# Binder design against a coral prolyl 4-hydroxylase

The target is prolyl 4-hydroxylase 4 from Scleractinia, possibly a single domain of it.

Target sequence: MLAGNLSGLPWKLSEPVSLTKYTLNQKYELHFDSGFAIAGGRMKRDATFLVYLNSVLRGGETIFPCCLNNSDAEFPCVPNGKPLLKDICHQEEFLKVSPQARTCLVFFNHEEQGGELHLRSLHGSCPVVNQEKWIVQIWLHREPWGSGISDFW

Starting minibinder sequence: MIVIIREPVPESEVPSLPGVVSIDVEDEDFEDVEIYLFFDDDGNFYLIIRINDDEELFLFISREVLERARR

Folding the sequences together gives this model.
Amino acid sequence: MLAGNLSGLPWKLSEPVSLTKYTLNQKYELHFDSGFAIAGGRMKRDATFLVYLNSVLRGGETIFPCCLNNSDAEFPCVPNGKPLLKDICHQEEFLKVSPQARTCLVFFNHEEQGGELHLRSLHGSCPVVNQEKWIVQIWLHREPWGSGISDFW
Amino acid sequence: MIVIIREPVPESEVPSLPGVVSIDVEDEDFEDVEIYLFFDDDGNFYLIIRINDDEELFLFISREVLERARR
């Protein structure tokens, strides 16, 4: 549940907003935005909003290998044993979102019931080619950020 | 599970916002970035990004769309 009843104050659910630049050949290997071990526990980011600030013509796709593009083909989507981007970014069967200015992706990192990691939220950023890629990322928690409850899993 | 939103809203349709989340960027291309985000009383999400004085992005995501994405 996004905390709609906390109306007017969604910034309390948000970590500080992230602005990220990718330059020539930069990539970000497959990962989950949530469930990582950190000092004091495990990160619990319920939802990710990813905004492309510019269009990238070649490369830079956000790839979701467990959200198959027009297919239900099975792929081992587990926290360990993630494939490398060099092995999957060229493949067409996986959901890839090309960076287009003013596009926002919204995805949920935890299942609604039970709070388990949503394995289909596994994603990465394919290498950019000949352009810079700029994104804004917003990570929302289920409880106000900094309360000490939602930051620990 | 994933929703792609490509339809910005006009600024005139965005409610006045009491909260501001600003980021300081130490990059020559993004020296003045303002980001506003909130949920209204109906659970709809608003996101406004202003980059310097020249570039603005206004996003609206309805509660129904967000709930569909959670599935």

All structures and binding effects described here are computed predictions, not laboratory measurements.

## Candidate 1

Q: What does V25A, in a binder loop, do to the starting design?

A: Predicted binding is essentially unchanged. V25 rests against target L19, whereas the shorter alanine has no steady partner, suggesting that this nonpolar contact is dispensable. The starting design remains the parent sequence, the best so far, on which each candidate is built.

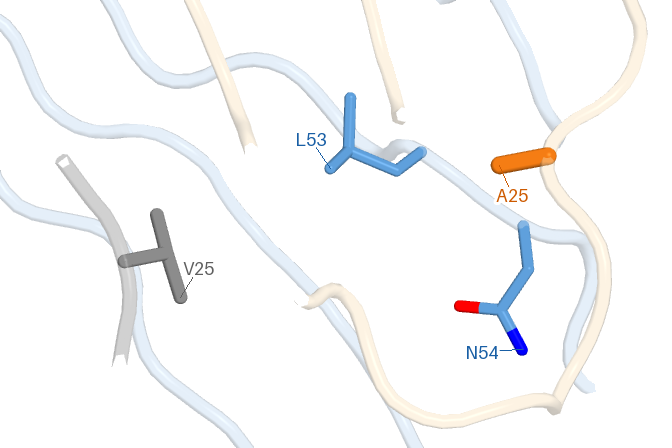
V25A near target L53 and N54, with the old binder overlaid on the new pose; old side chains are gray, new ones orange and target residues blue. Each close-up shows one of several predicted models, with close polar atoms joined by dashes; a bond that most other predictions lack is treated as absent in the text.

## Candidate 2

Q: What follows from E56D in the binder's fourth strand and R70M in its helix?

A: The pair is predicted to impair binding, and no reliable pose emerges. Binder E56 has a backbone hydrogen bond with target R102, while R70 forms a salt bridge with target D46 and touches M1, F108 and E112. Methionine cannot keep that bridge, a possible cause, though neither substitution is tested alone. Both are dropped.

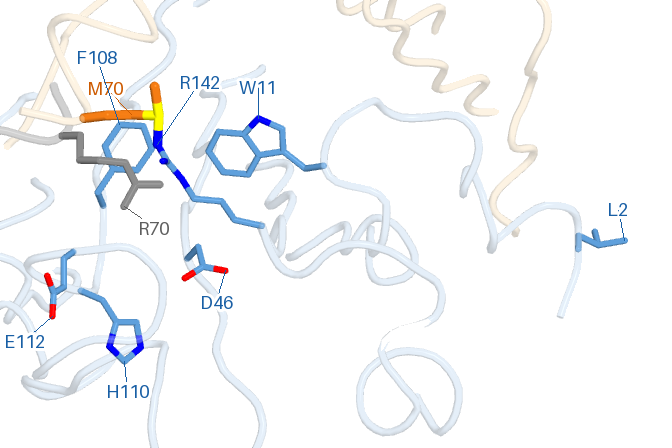
R70M with target D46, F108, E112 and R142.

## Candidate 3

Q: How do the strand substitutions D40S, L47V and E56T fare?

A: The candidate ranks about level with the parent sequence, which stays. Binder position 40 has no steady target contact either way, and valine at 47 still reaches target I138. T56 only grazes target R102, so the former backbone hydrogen bond appears nonessential.

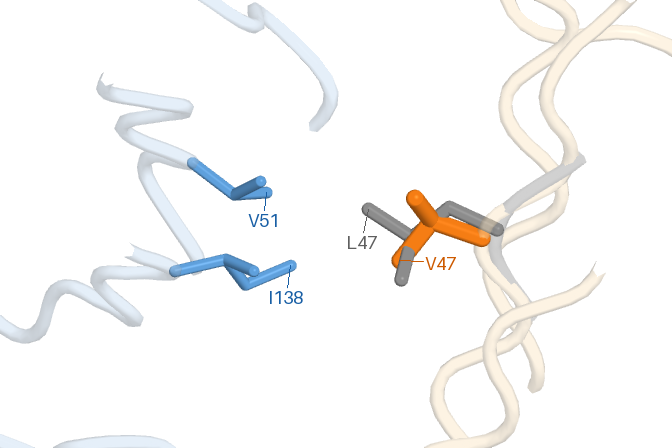
L47V beside target V51 and I138.

## Candidate 4

Q: What happens with R6Y in the first strand, D27I in a loop and R70K in the helix?

A: This is a poorer predicted binder, without a trustworthy pose, and it is discarded. In the parent sequence, R6 hydrogen-bonds to target Q100 and T103, and D27 lies against target W134. Lysine keeps the charge that R70 offers target D46 but has fewer hydrogen-bond donors. Any of these changes could be responsible.

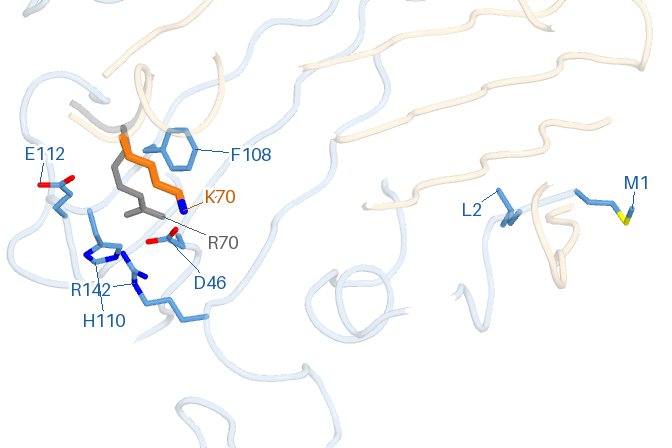
R70K with target D46, F108, H110 and E112.

## Candidate 5

Q: What is the effect of M1D at the N-terminus with L37M and F38L in the second strand?

A: Predicted binding is improved. Binder M1 lies against target H118, R120 and S121, whereas D1 forms a salt bridge with R120. Flexible M37 keeps leucine's contacts with target P10, W11 and I138 and adds S14. L38 only brushes target G8 and P10, where phenylalanine packed. The charge pair and longer reach plausibly help, but the credit cannot be divided. All three enter the parent sequence.

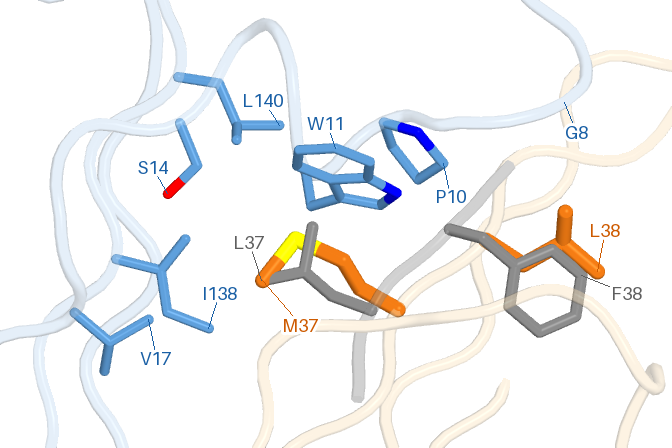
L37M and F38L against target G8, P10, W11, S14 and I138.

## Candidate 6

Q: How do I4T in the first strand, D29R in a loop and R70I in the helix compare with the parent sequence?

A: They rank far worse, yield no dependable pose and are rejected. Binder I4 sits against target V97 and L105, a nonpolar patch that probably suits threonine less. Isoleucine at 70 cannot form the salt bridge with target D46. Binder D29 has no steady contact to lose, though its charge reversal may also matter.

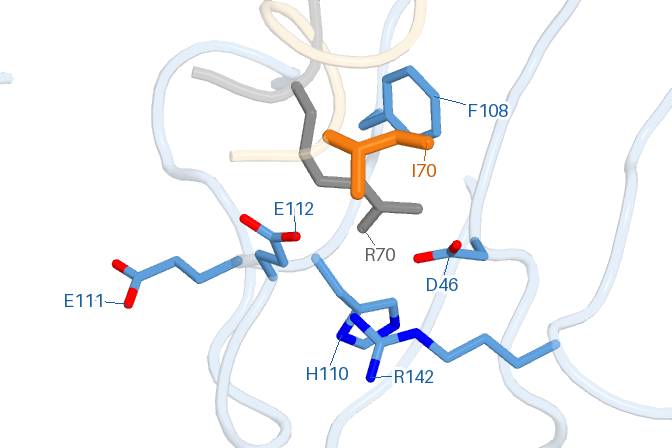
R70I, overlaid on the earlier design's pose, near target D46, F108 and E112.

## Candidate 7

Q: What does the loop substitution F30L do?

A: It leaves predicted binding about the same. Leucine meets target L19 and W134 just as phenylalanine does, so an aromatic ring seems unnecessary here. The parent sequence keeps F30.

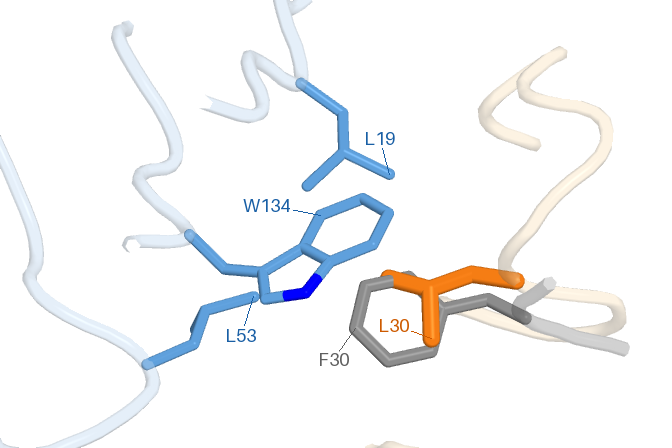
F30L among target L19, L53 and W134.

## Candidate 8

Q: What comes of E28Y in a loop with F39N and D40E in the second strand?

A: The combination is predicted to destabilize the complex. Binder F39 contacts target L6, P10 and L140; the small, polar asparagine touches L9 and P10 instead, and the pose shifts. Positions 28 and 40 have no steady partners before or after, making lost nonpolar packing at 39 the likeliest explanation. Nothing is kept.

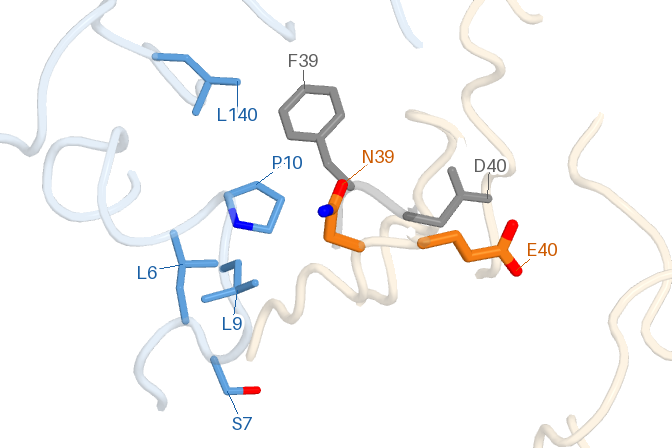
F39N and D40E near target L6, L9, P10 and L140.

## Candidate 9

Q: How does the binder respond to the loop substitutions I2L and E28V?

A: Predicted binding is reduced. Leucine at 2 retains isoleucine's contacts with target F64, L95 and F107, and valine at 28 gains target L19 and W134. These contacts do not explain the decline. The parent sequence stays.

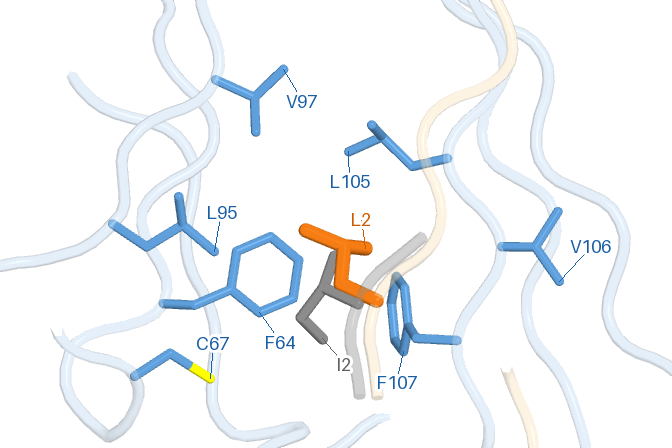
I2L beside target F64, L95 and F107.

## Candidate 10

Q: What results from I23W and E28V in loops, plus D40V in the second strand?

A: The candidate ranks worse and is set aside. Binder I23 lies against target V17, but W23 makes a backbone hydrogen bond with target R102 in a shifted pose. V28 has no steady partner. V40 gains target P10, while binder F39 loses it and M37 loses target I138. The bulky tryptophan may favor this rearrangement, although it is not tested separately.

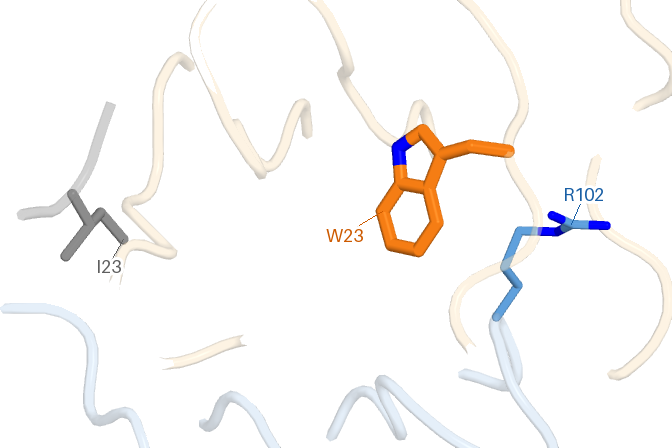
I23W near target R102, with the old binder overlaid on the new pose.

## Candidate 11

Q: What do L38V in the second strand and E56A in the fourth do?

A: Predicted binding is effectively unchanged, so neither is adopted. Binder position 38 gives up its faint contact with target G8 and P10. Alanine at 56, like threonine earlier, loses the backbone hydrogen bond with target R102. Both positions appear tolerant of smaller side chains.

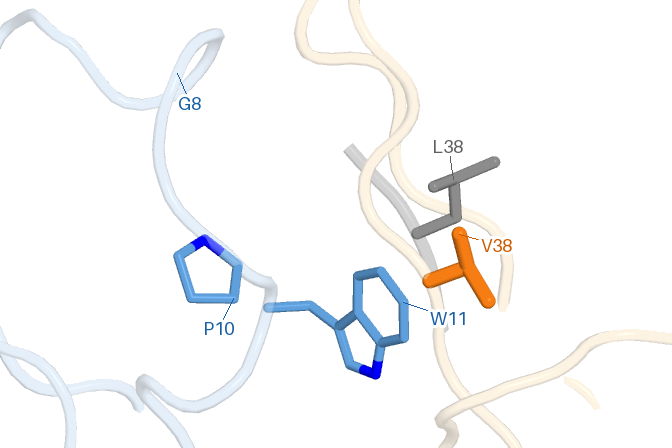
L38V near target G8, P10 and W11.

## Candidate 12

Q: How do V20L in a loop and I35V in the second strand fare?

A: Together they are predicted to improve binding, and both join the parent sequence. Binder V20 skims target W11, while L20 has no steady partner. Position 35 contacts target V17 with either side chain. The contacts offer no clear reason for the gain.

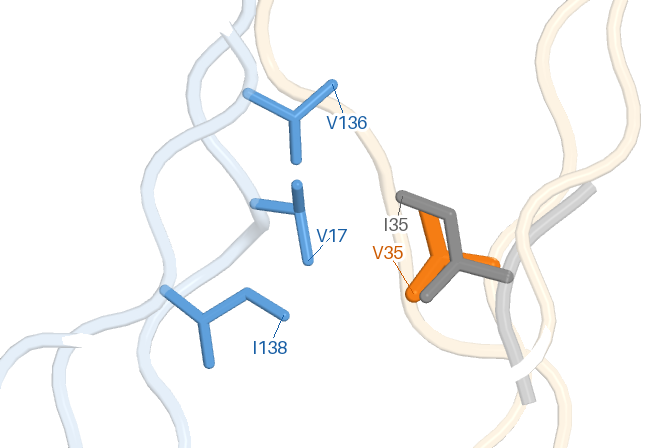
I35V with target V17, V136 and I138.

## Candidate 13

Q: What follows from I2V and I23Q in loops, with L57I in the fourth strand?

A: The result is a better predicted binder. The smaller V2 keeps target F64 and L95 but loses C67 and F107 in this model. Q23 gives up target W11, stays against V17 and hydrogen-bonds to its backbone, which isoleucine's side chain cannot do. I57 still rests on target R102, and β-branched residues generally suit strands. Any of these may contribute, and all three are carried forward.

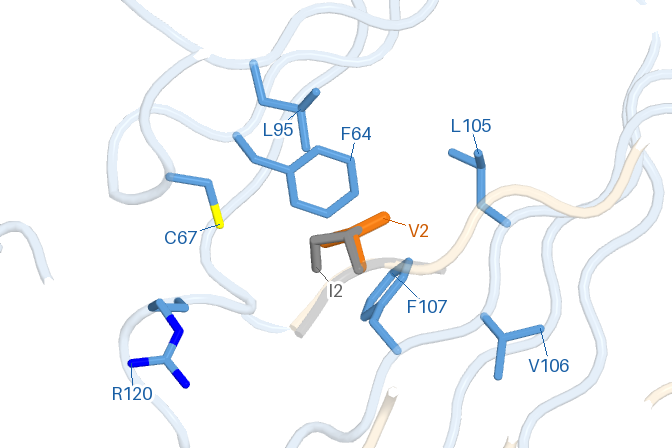
I2V near target F64, C67, L95 and F107.

## Candidate 14

Q: What happens with the strand substitutions I5S and I57W and the helix substitution A69M?

A: Predicted binding is sharply reduced, and the parent sequence stands. Binder I5 pairs backbone to backbone with target C104, a bond that disappears with serine, perhaps because serine supports a strand less well. W57 keeps target R102 and adds L53, but binder I51 loses L53, suggesting crowding. M69 touches target F108 as alanine does.

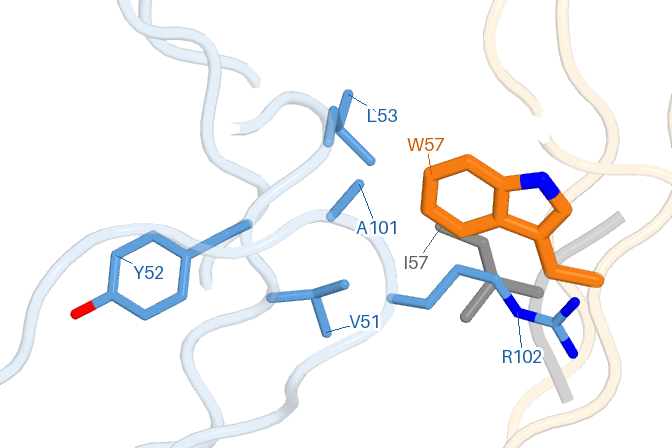
I57W with target V51, L53 and R102.

## Candidate 15

Q: What does I5V, in the first strand, do on its own?

A: It is predicted to stabilize the complex and enters the parent sequence. Valine preserves the backbone hydrogen bond with target C104, and elsewhere binder F45 gains target L140. Unlike serine, valine remains nonpolar and β-branched, so it may hold the strand while fitting more easily than isoleucine.

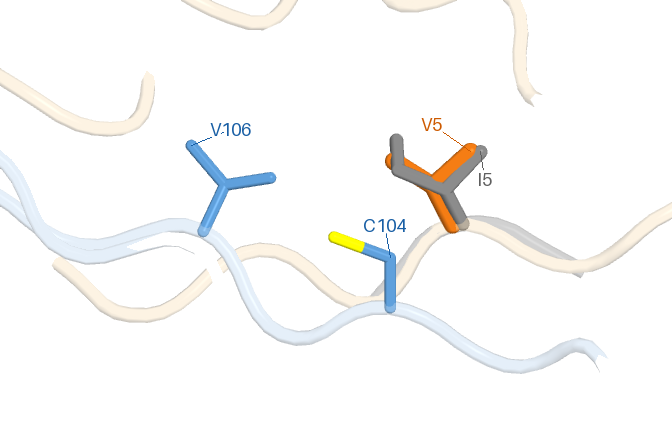
I5V beside target C104 and V106.

## Candidate 16

Q: What is the effect of D1L at the N-terminus and E55I in the fourth strand?

A: The pair ranks worse and is not kept. Binder D1 and E55 form salt bridges with target R120 and R102, respectively. L1 lies against target D72 instead, and I55 has no steady partner. Losing these charge pairs probably explains the decline, though their separate shares are unknown.

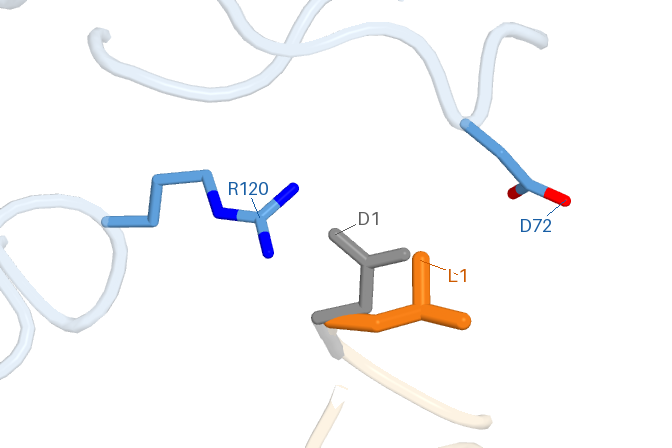
D1L with target D72 and R120.

## Candidate 17

Q: How do the strand substitutions I4K, F39L and F45L fare?

A: They are predicted to impair binding and are dropped. Charged K4 keeps target L105 but loses V97. Both leucines retain target P10 and gain L2, L45 keeps F49, and L39 adds a backbone hydrogen bond with G8, yet neither reaches L140 as the phenylalanines do. Thinner nonpolar packing is a plausible cause.

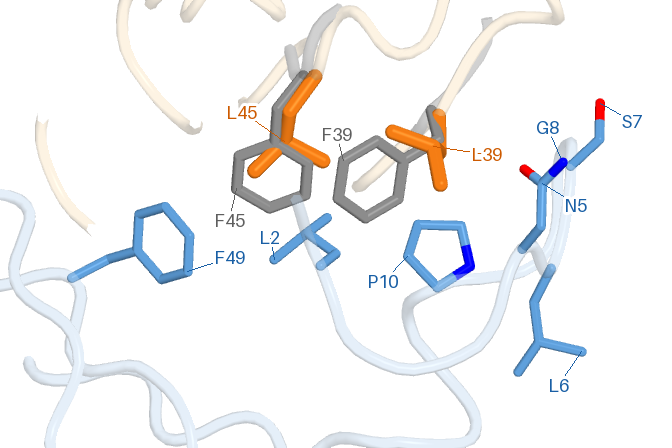
F39L and F45L near target L2, G8, P10 and F49.

## What the predictions favor

The best design is candidate 15, which ranks far better than the start and has a confidently predicted interface. It carries M1D, I2V, I5V, V20L, I23Q, I35V, L37M, F38L and L57I.

Final sequence: DVVIVREPVPESEVPSLPGLVSQDVEDEDFEDVEVYMLFDDDGNFYLIIRINDDEEIFLFISREVLERARR

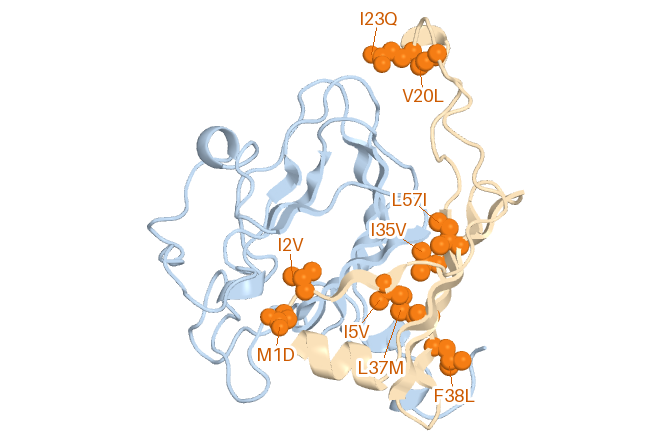
The final complex, with the target pale blue, the binder pale orange and side chains that differ from the start as orange spheres.

The predictions favor a binder strand whose positions 3, 5 and 7 pair with the backbone of target V106, C104 and R102. Valine is preferred over isoleucine at 5, the only gain traced to a single substitution. Beside it, nonpolar side chains at binder positions 2 and 4 cover target F64, L95, V97 and L105.

A broad nonpolar face also appears important: binder M37 against target P10, W11 and I138, F39 and F45 reaching target L140, and aliphatic residues at 47, 49, 59 and 61 covering target F49, V51, C104, V136 and I138. Around it, the models favor acidic residues at binder positions 1 and 55 for target R120 and R102, and arginine at 70 for target D46. Every candidate replacing R70 lacks a reliable pose, although each carries other substitutions.

Binder positions 25, 30, 38, 47 and 56 tolerate certain smaller residues. The changes to avoid, judging from combined substitutions, are polar residues at 4, 5 or 39, tryptophan at 23 or 57, hydrophobic replacements at 28, and removal of the charge pairs.